The target is a transcriptional regulator of the BlaI/MecI/CopY family, from Bacillota. The site in question combined exposed helices with neighbouring strands, offering hydrophobic side chains bordered by charged ones.

Target sequence: MKKLPDSEFEIMKTVWANEPPISTNEIIAGLGGDKSWKPQTVLTLLVRLIERGFLRSEKNGKERIYFPLIAEEEYLQFETESFIEKFHQNSFLSLVNTLYKGKNLDDSELNELERWLKEKE

Starting design, an 89-residue minibinder: GRPPLTAYTEPGVAIFRRYGVDVTEDEVREILRDIEEDEALLLDADGNVNLDVVMIFMVLEYLENGKASAEEAERIIAYLASKYQDYVQ

This is the structural model for those sequences.
């Protein structure tokens, strides 16, 4: 599995947020937000996602519909593991220290982490 | 009232062959006949056929029929992606 560029990830987020299958027009509509996506850009990225093994498509009358082949949870696990491997040598403590020093993990959150760990005992 | 997509068979063949994909006119014509997507998607703001969108659907049909190698598909997709990287109006 390969890390997705940001634009491809946004398309997959839209796909995962909906019950499969999802049509081309539904995907385009779901990408609205603060950006205006050109249809040809979305279509090109959809073909890339099919090539990468994230989606498959089929025709349903006048619509082309898409099915995710990789679940959102599966992709998130891959991204998280890859990040920790690359930047923290697979050390969970290294990640926690970095977050704590960066003020992204305060004492309250450390206490919650401690409680969570005690529950796993 | 627009011409049928099969009117674009010759440019479709040229696109595939430019990137080393060996297709016949009959194969491309059949692919174009099978493209039935929503007119709002296939047409530009002026109501003309958006040929780039049509070509993307041709590539998708070709991939789904198992006729393209991964390398062939990537060459065409990379070209299209480089052409349409700007997705903000």
């Amino acid at each position: 599995m390969k890390k997705l560029p940001d634009s491809e990830f946004e398309i997959m987020k839209t796909v995962w947020a909906n019950e499969p299958p999802i049509s081309t027009n539904e995907i385009i509509a779901g990408l609205g937000g603060d950006k205006s996506w050109k249809p040809q850009t979305v279509l090109t990225l959809l073909v890339r996602l099919i090539e990468r093994g994230f989606l498959r498509s089929e025709k349903n009358g006048k619509e082309r519909i898409y099915f995710p082949l990789i679940a959102e949870e599966e992709y998130l696990q891959f991204e998280t593991e890859s990040f920790i491997e690359k930047f923290h040598q697979n050390s969970f403590l290294s990640l926690v220290n970095t977050l704590y020093k960066g003020k992204n993990l305060d004492d309250s959150e450390l206490n919650e982490l401690e409680r969570w760990l005690k529950e796993k005992e | 009232g627009r011409p049928p997509l099969t009117a674009y068979t010759e440019p479709g063949v040229a696109i595939f062959r430019r990137y080393g994909v060996d297709v016949t006119e009959d194969e491309v014509r059949e692919i174009l006949r099978d493209i039935e997507e929503d007119e709002a998607l296939l047409l530009d703001a002026d109501g003309n056929v958006n040929l780039d969108v049509v070509m993307i659907f041709m590539v998708l049909e070709y991939l789904e029929n198992g006729k393209a190698s991964a390398e062939e598909a990537e060459r065409i997709i990379a070209y299209l992606a480089s052409k349409y990287q700007d997705y903000v109006q």

Each variant was made from the working design, meaning the best one so far, and compared with it. All structures and effects on binding were computed, so they are plausible estimates and not measurements.

## Variant 1: D38N and E61Q

Binder Asp38, in a loop, hydrogen-bonded to target Asn25, while Glu61 in helix 3 formed salt bridges with target Lys59 and Arg64. Turning both acids into amides likely made a far poorer binder. No reliable bound arrangement emerged. Losing negative charge near a basic patch may have hurt, but neither swap was tested alone.

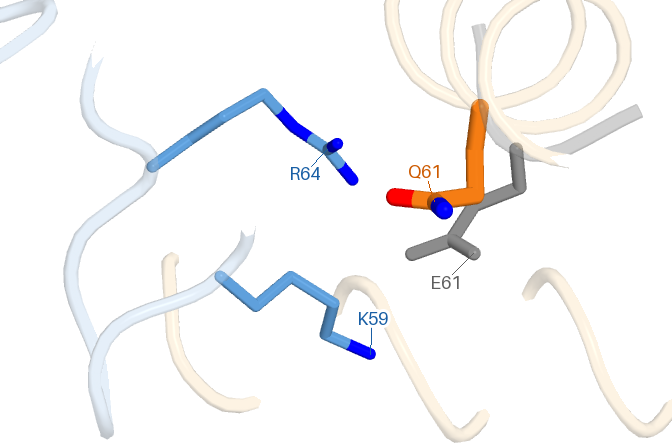
E61Q laid onto the earlier design's pose, with the old side chain gray, the new one orange, and target Lys59 and Arg64 blue. The close-ups each come from a single predicted structure, whose polar contacts are dashed; a bond that most other predictions lack is treated as absent in the text.

## Variant 2: E37D and E64Q

The binder's loop residue Glu37 and helix 3 residue Glu64 both formed salt bridges with target Arg64, and Glu64 also hydrogen-bonded to target Ser57. Against the working design, shortening the first and neutralizing the second gave much weaker predicted binding. The binder could not be placed with confidence. Either swap might have disturbed the pairing around the arginine.

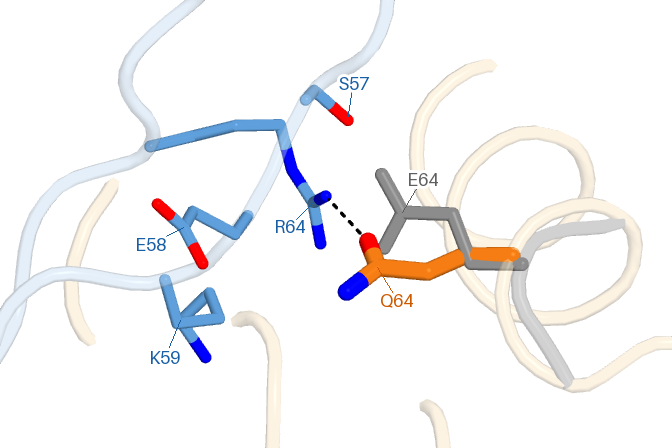
E64Q beside target Ser57, Glu58, Lys59 and Arg64.

## Variant 3: E37T

This swap replaced binder Glu37, a partner of target Arg64, with a small neutral residue. When it was introduced, predicted binding held steady, and the working design was retained. Thr37 only grazed target Lys62 and Glu63, and binder Tyr87 left target Trp37. The salt bridge from position 37 therefore seemed dispensable here.

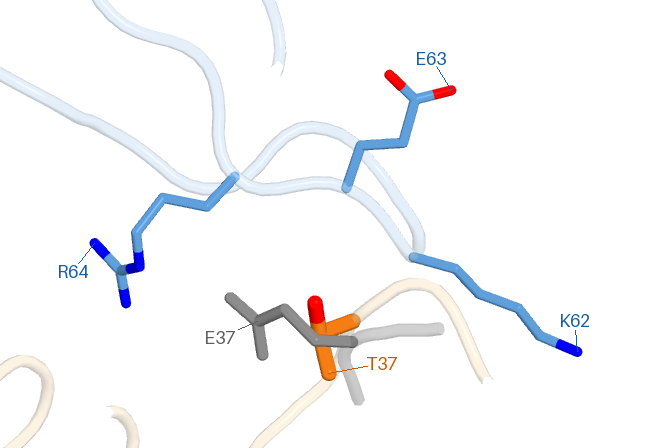
E37T near target Lys62, Glu63 and Arg64.

## Variant 4: L80M

Leu80, in binder helix 4, made only glancing contact with target Thr44. With methionine there, the binder was likely on par with the working design, and the swap was not kept. Met80 brushed target Thr44 and Val47, binder Ala81 met target Arg48, and binder Asp38 lost its hydrogen bond. Exchanging similar hydrophobic residues at the fringe probably mattered little.

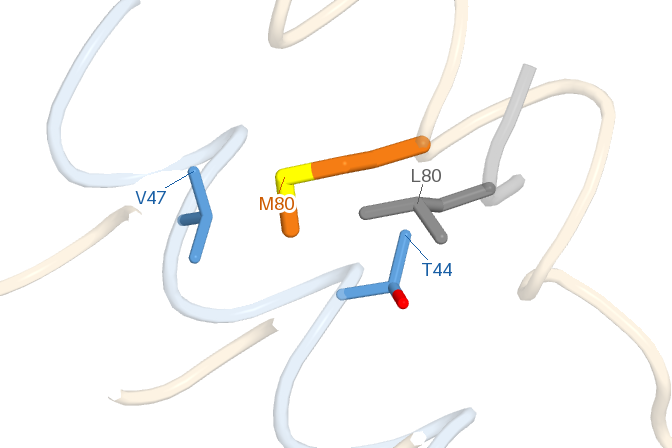
L80M near target Thr44 and Val47.

## Variant 5: V53I

Val53, in binder helix 3, rested against target Gln40 and Leu43. Isoleucine keeps the same branching and adds one carbon. Compared with the working design, V53I was predicted to bind more weakly. It yielded no dependable pose, so crowding against the target helix was only a possible explanation.

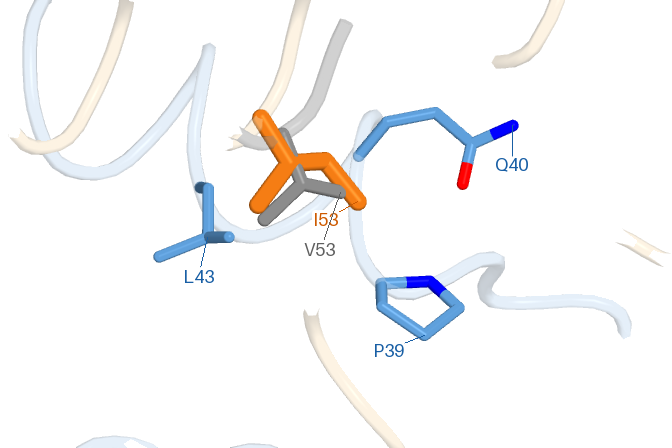
V53I beside target Pro39, Gln40 and Leu43.

## Variant 6: E61N

Binder Glu61, paired with target Lys59 and Arg64, became a shorter, uncharged asparagine. Computed binding stayed about level, and the working design was unchanged. Asn61 hydrogen-bonded to target Arg64, and binder Ala81 gained contact with target Arg48. A neutral hydrogen bond could apparently stand in for the salt bridges, so lost charge at this position was unlikely to explain variant 1 by itself.

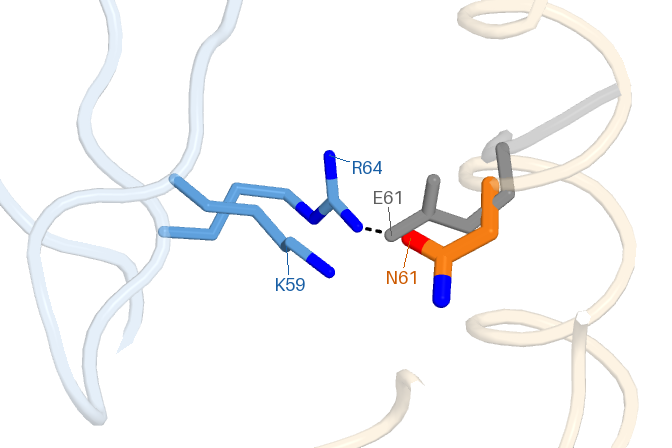
E61N beside target Lys59 and Arg64.

## Variant 7: E37G

This swap removed the binder loop side chain that paired with target Arg64. Glycine at position 37 likely made a poorer binder than the working design. The modelled placement became uncertain. Since threonine had given up the same salt bridge at no evident cost, the likelier cause was glycine's flexibility, which can make a loop harder to hold in shape.

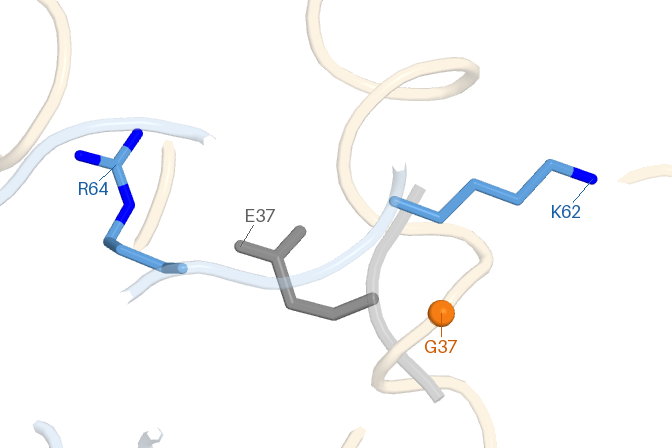
E37G near target Lys62 and Arg64.

## Variant 8: I77V and Y84H

Both swaps lay in binder helix 4. Ile77 touched target Val47, Arg48 and Glu51, while Tyr84 leaned on target Gln40 and hydrogen-bonded through its backbone to target Thr41. Relative to the working design, predicted binding was far stronger, and both swaps were carried forward.

Val77 sat against target Thr44 and Val47, and His84 had no lasting target contact. Binder Glu37 traded its salt bridge for a hydrogen bond to the backbone of target Arg64 and contact with target Glu63. Target Asn25 lost its bond to binder Asp38 but met binder Leu41. The smaller side chains may have let the whole binder settle differently, though neither swap could be credited alone.

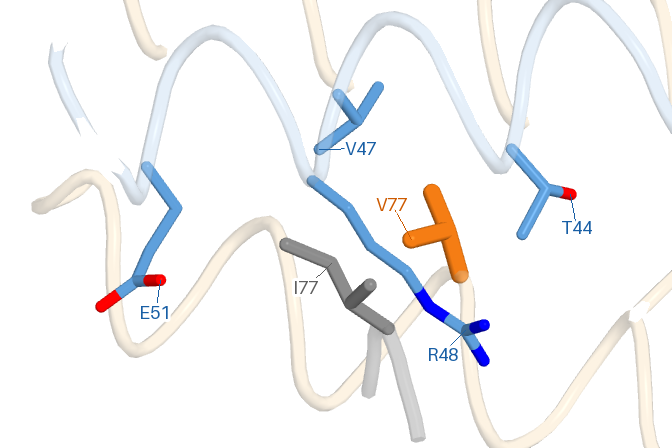
I77V among target Thr44, Val47, Arg48 and Glu51.

## Variant 9: E61D

In the new working design, binder Glu61 formed a salt bridge with target Arg64. When it was shortened to aspartate, predicted binding declined. Asp61 scarcely reached the arginine, and binder Glu37 reverted from its backbone hydrogen bond to a salt bridge. The equally short asparagine had been tolerated in the earlier design while still bonding to target Arg64, so the lost interaction probably mattered more than length itself.

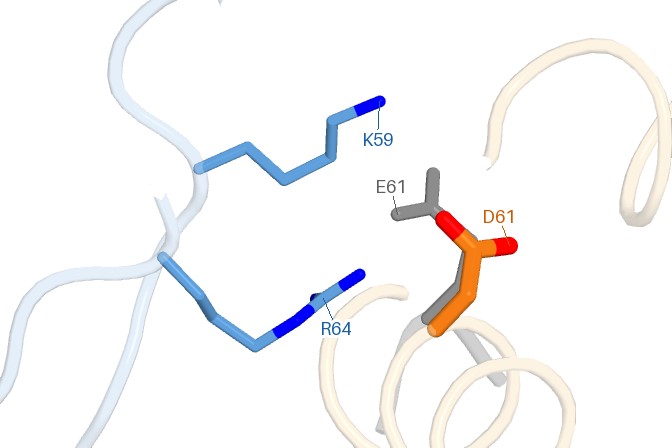
E61D near target Lys59 and Arg64.

## Variant 10: E37Q and D86E

Binder Glu37 touched target Glu63 and bonded to the backbone of target Arg64, while Asp86 in helix 4 formed a salt bridge with target Lys38. Together, these conservative swaps likely gave a poorer binder. Gln37 merely skimmed target Lys62, and Glu86 target Thr41. Both positions had lost their polar partners, and either loss could have been responsible.

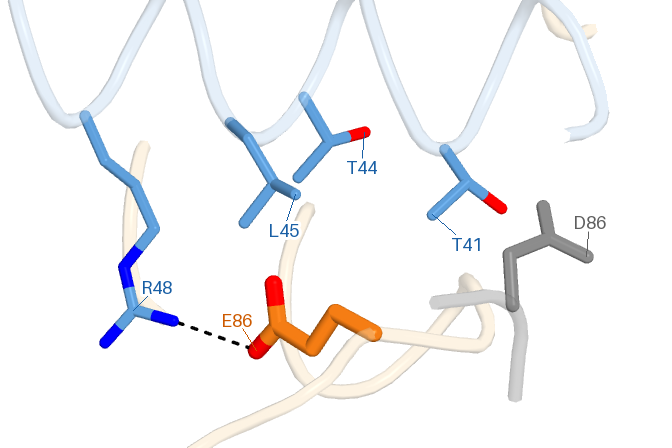
D86E, with the old binder laid onto the new pose, near target Thr41, Thr44, Leu45 and Arg48.

## Variant 11: E64R and E71V

Binder Glu64 lay against target Glu58, hydrogen-bonded to the backbone of target Lys59 and paired with target Arg64. Glu71, in binder helix 4, hardly touched target Glu51. Next to the working design, the double swap was predicted to be far weaker. No convincing complex resulted. Repulsion between the new arginine and the target's basic residues was a plausible cause, although E71V may have contributed.

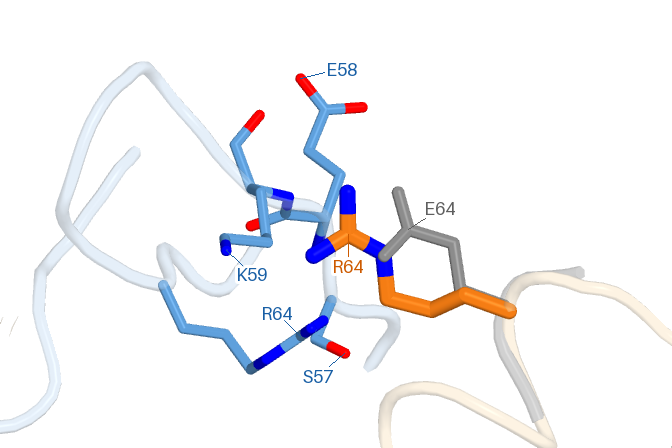
E64R laid onto the earlier design's pose, beside target Ser57, Glu58, Lys59 and Arg64.

## Variant 12: E64W and A78D

Here binder Glu64, with its hold on target Lys59 and Arg64, became tryptophan, and Ala78 in helix 4, just within reach of target Arg48, became aspartate. With both introduced, expected binding fell sharply. The binder's position was left unresolved. A bulky ring probably could not replace the carboxylate's interactions, but the new aspartate's effect could not be separated out.

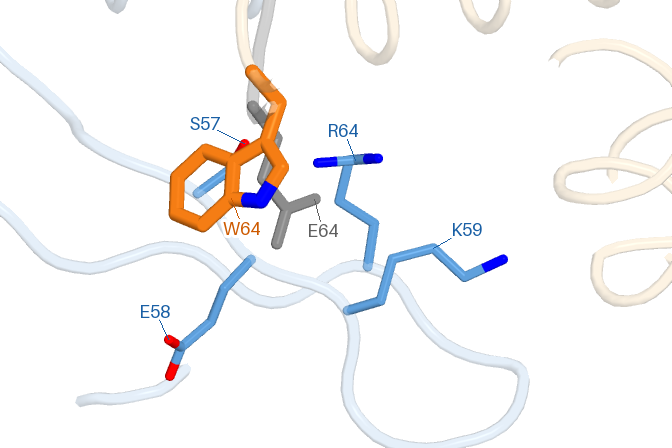
E64W beside target Ser57, Glu58, Lys59 and Arg64.

## Variant 13: A70D

Ala70, in binder helix 4, nestled against target Glu51. Aspartate there likely made a far poorer binder than the working design. Asp70 kept no stable target contact, and binder loop residues Glu36, Glu37 and Leu41 parted from target Lys62, Glu63 and Asn25, respectively. Repulsion from target Glu51 may have shifted the binder, and new helix 4 contacts with target Arg48 evidently did not compensate.

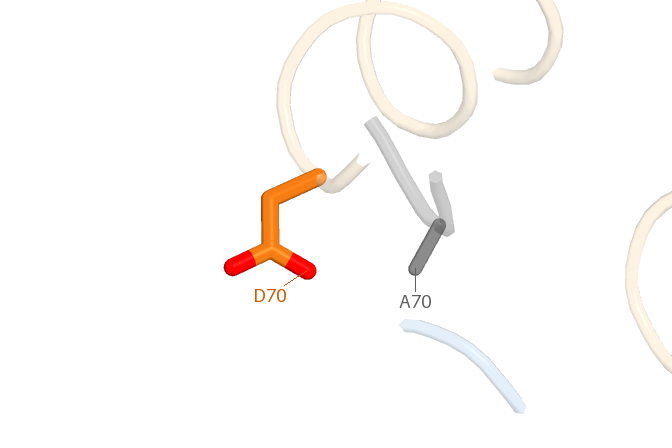
A70D, with the old binder laid onto the new pose and no target residue close enough to be drawn.

## Variant 14: I56D

Ile56, in binder helix 3, pressed against target Gln40 and Leu43. Set against the working design, I56D gave much weaker modelled binding. There was no trustworthy pose to inspect. Burying a carboxylate beside leucine would strip away its water without supplying a countercharge, and aspartate also tends to destabilize helices.

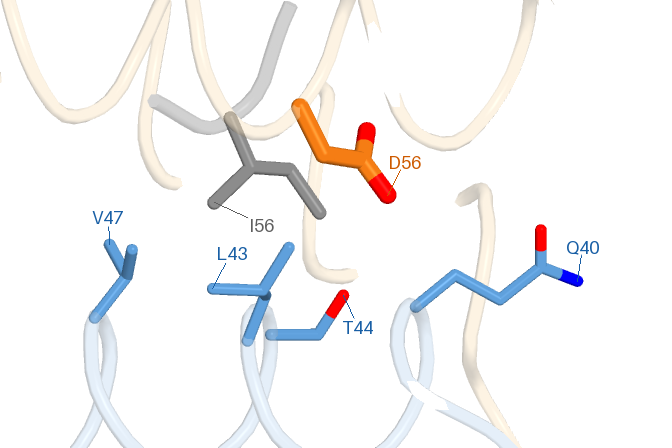
I56D among target Gln40, Leu43, Thr44 and Val47.

## Variant 15: Y62F

Tyr62, in binder helix 3, had no consistent contact with the target. When Y62F removed its hydroxyl group, predicted binding improved, and the swap joined the working design. Phe62 made no steady target contact either, but binder Val59 now met target Val47 and binder Asp38 regained its hydrogen bond to target Asn25. The benefit was presumably indirect, perhaps through packing within the binder, though the contacts did not establish how.

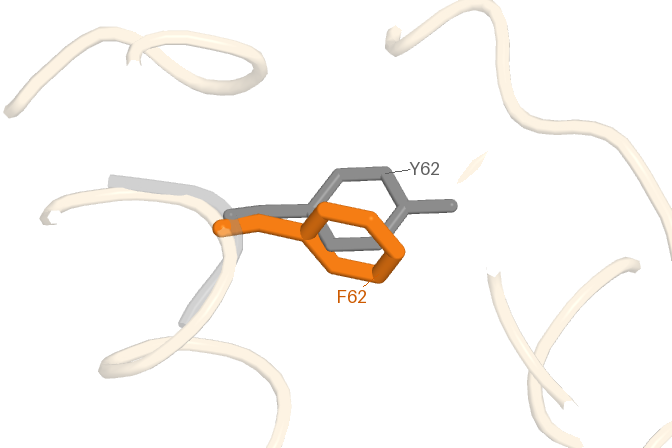
Y62F, with no target residue close enough to be drawn.

## Variant 16: L60Y

Leu60, in binder helix 3, lay against target Val47 and Arg64. With tyrosine in its place, the binder was likely far poorer than the working design. Tyr60 kept those neighbours, reached target Ile50, and hydrogen-bonded to target Tyr66 and the backbone of target Leu43. Elsewhere, despite some new contacts, binder Asp34, Glu36 and Glu37 lost their earlier interactions with target Lys59, Lys62 and Arg64. The larger ring may have gained its local contacts at the expense of the overall fit.

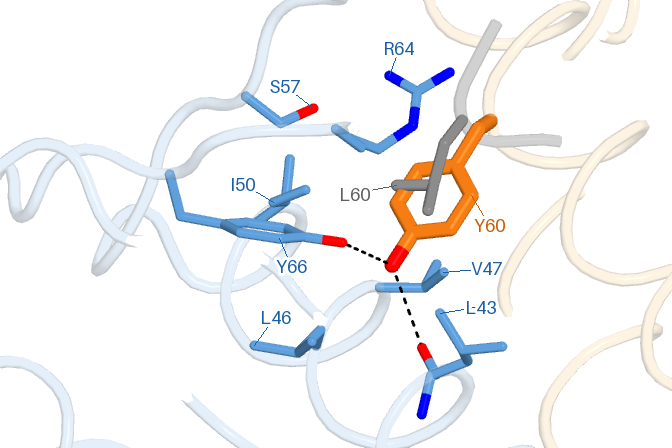
L60Y among target Leu43, Val47, Ile50, Arg64 and Tyr66.

## The final design

The best design carried Y62F, I77V and Y84H. It was predicted to bind far better than the start, with a confidently modelled interface.

Final sequence: GRPPLTAYTEPGVAIFRRYGVDVTEDEVREILRDIEEDEALLLDADGNVNLDVVMIFMVLEFLENGKASAEEAERIVAYLASKHQDYVQ

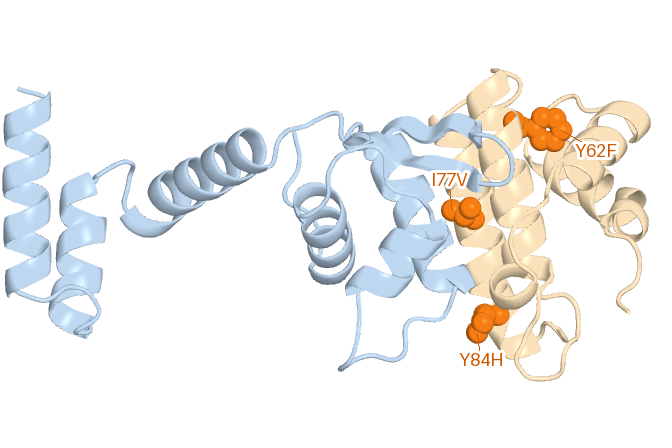
The whole final complex, with the target pale blue, the binder pale orange and the side chains that differ from the start as orange spheres.

## What this target wants from a binder

The predictions favored a hydrophobic centre made of binder Val53, Ile56, Phe57, Val59, Leu60 and Val77, covering the target helix around Leu43 and Val47. Size seemed to matter, since larger residues at positions 53 and 60 were disfavored, as was aspartate at 56. The largest predicted gain came from smaller residues at 77 and 84 together, and phenylalanine at 62 helped from outside the interface.

Around that centre, the favored design placed acids opposite the target's basic residues: binder Glu61 with target Lys59 and Arg64, binder Glu64 with target Arg64, and binder Glu74 with target Arg48. Position 61 appeared to need a side chain able to bond to the arginine, whether charged or neutral. Glu64 looked worth keeping, although it was only ever replaced alongside another swap. Binder Asp34 and the following loop, through Glu36, Glu37, Asp38 and Leu41, extended the interface from target Lys59 and Lys62 across to target Thr24 and Asn25.

The predictions argued against glycine at binder position 37, against an acid at position 70 facing target Glu51, and against extra bulk that adds contacts in one place while disturbing them in another.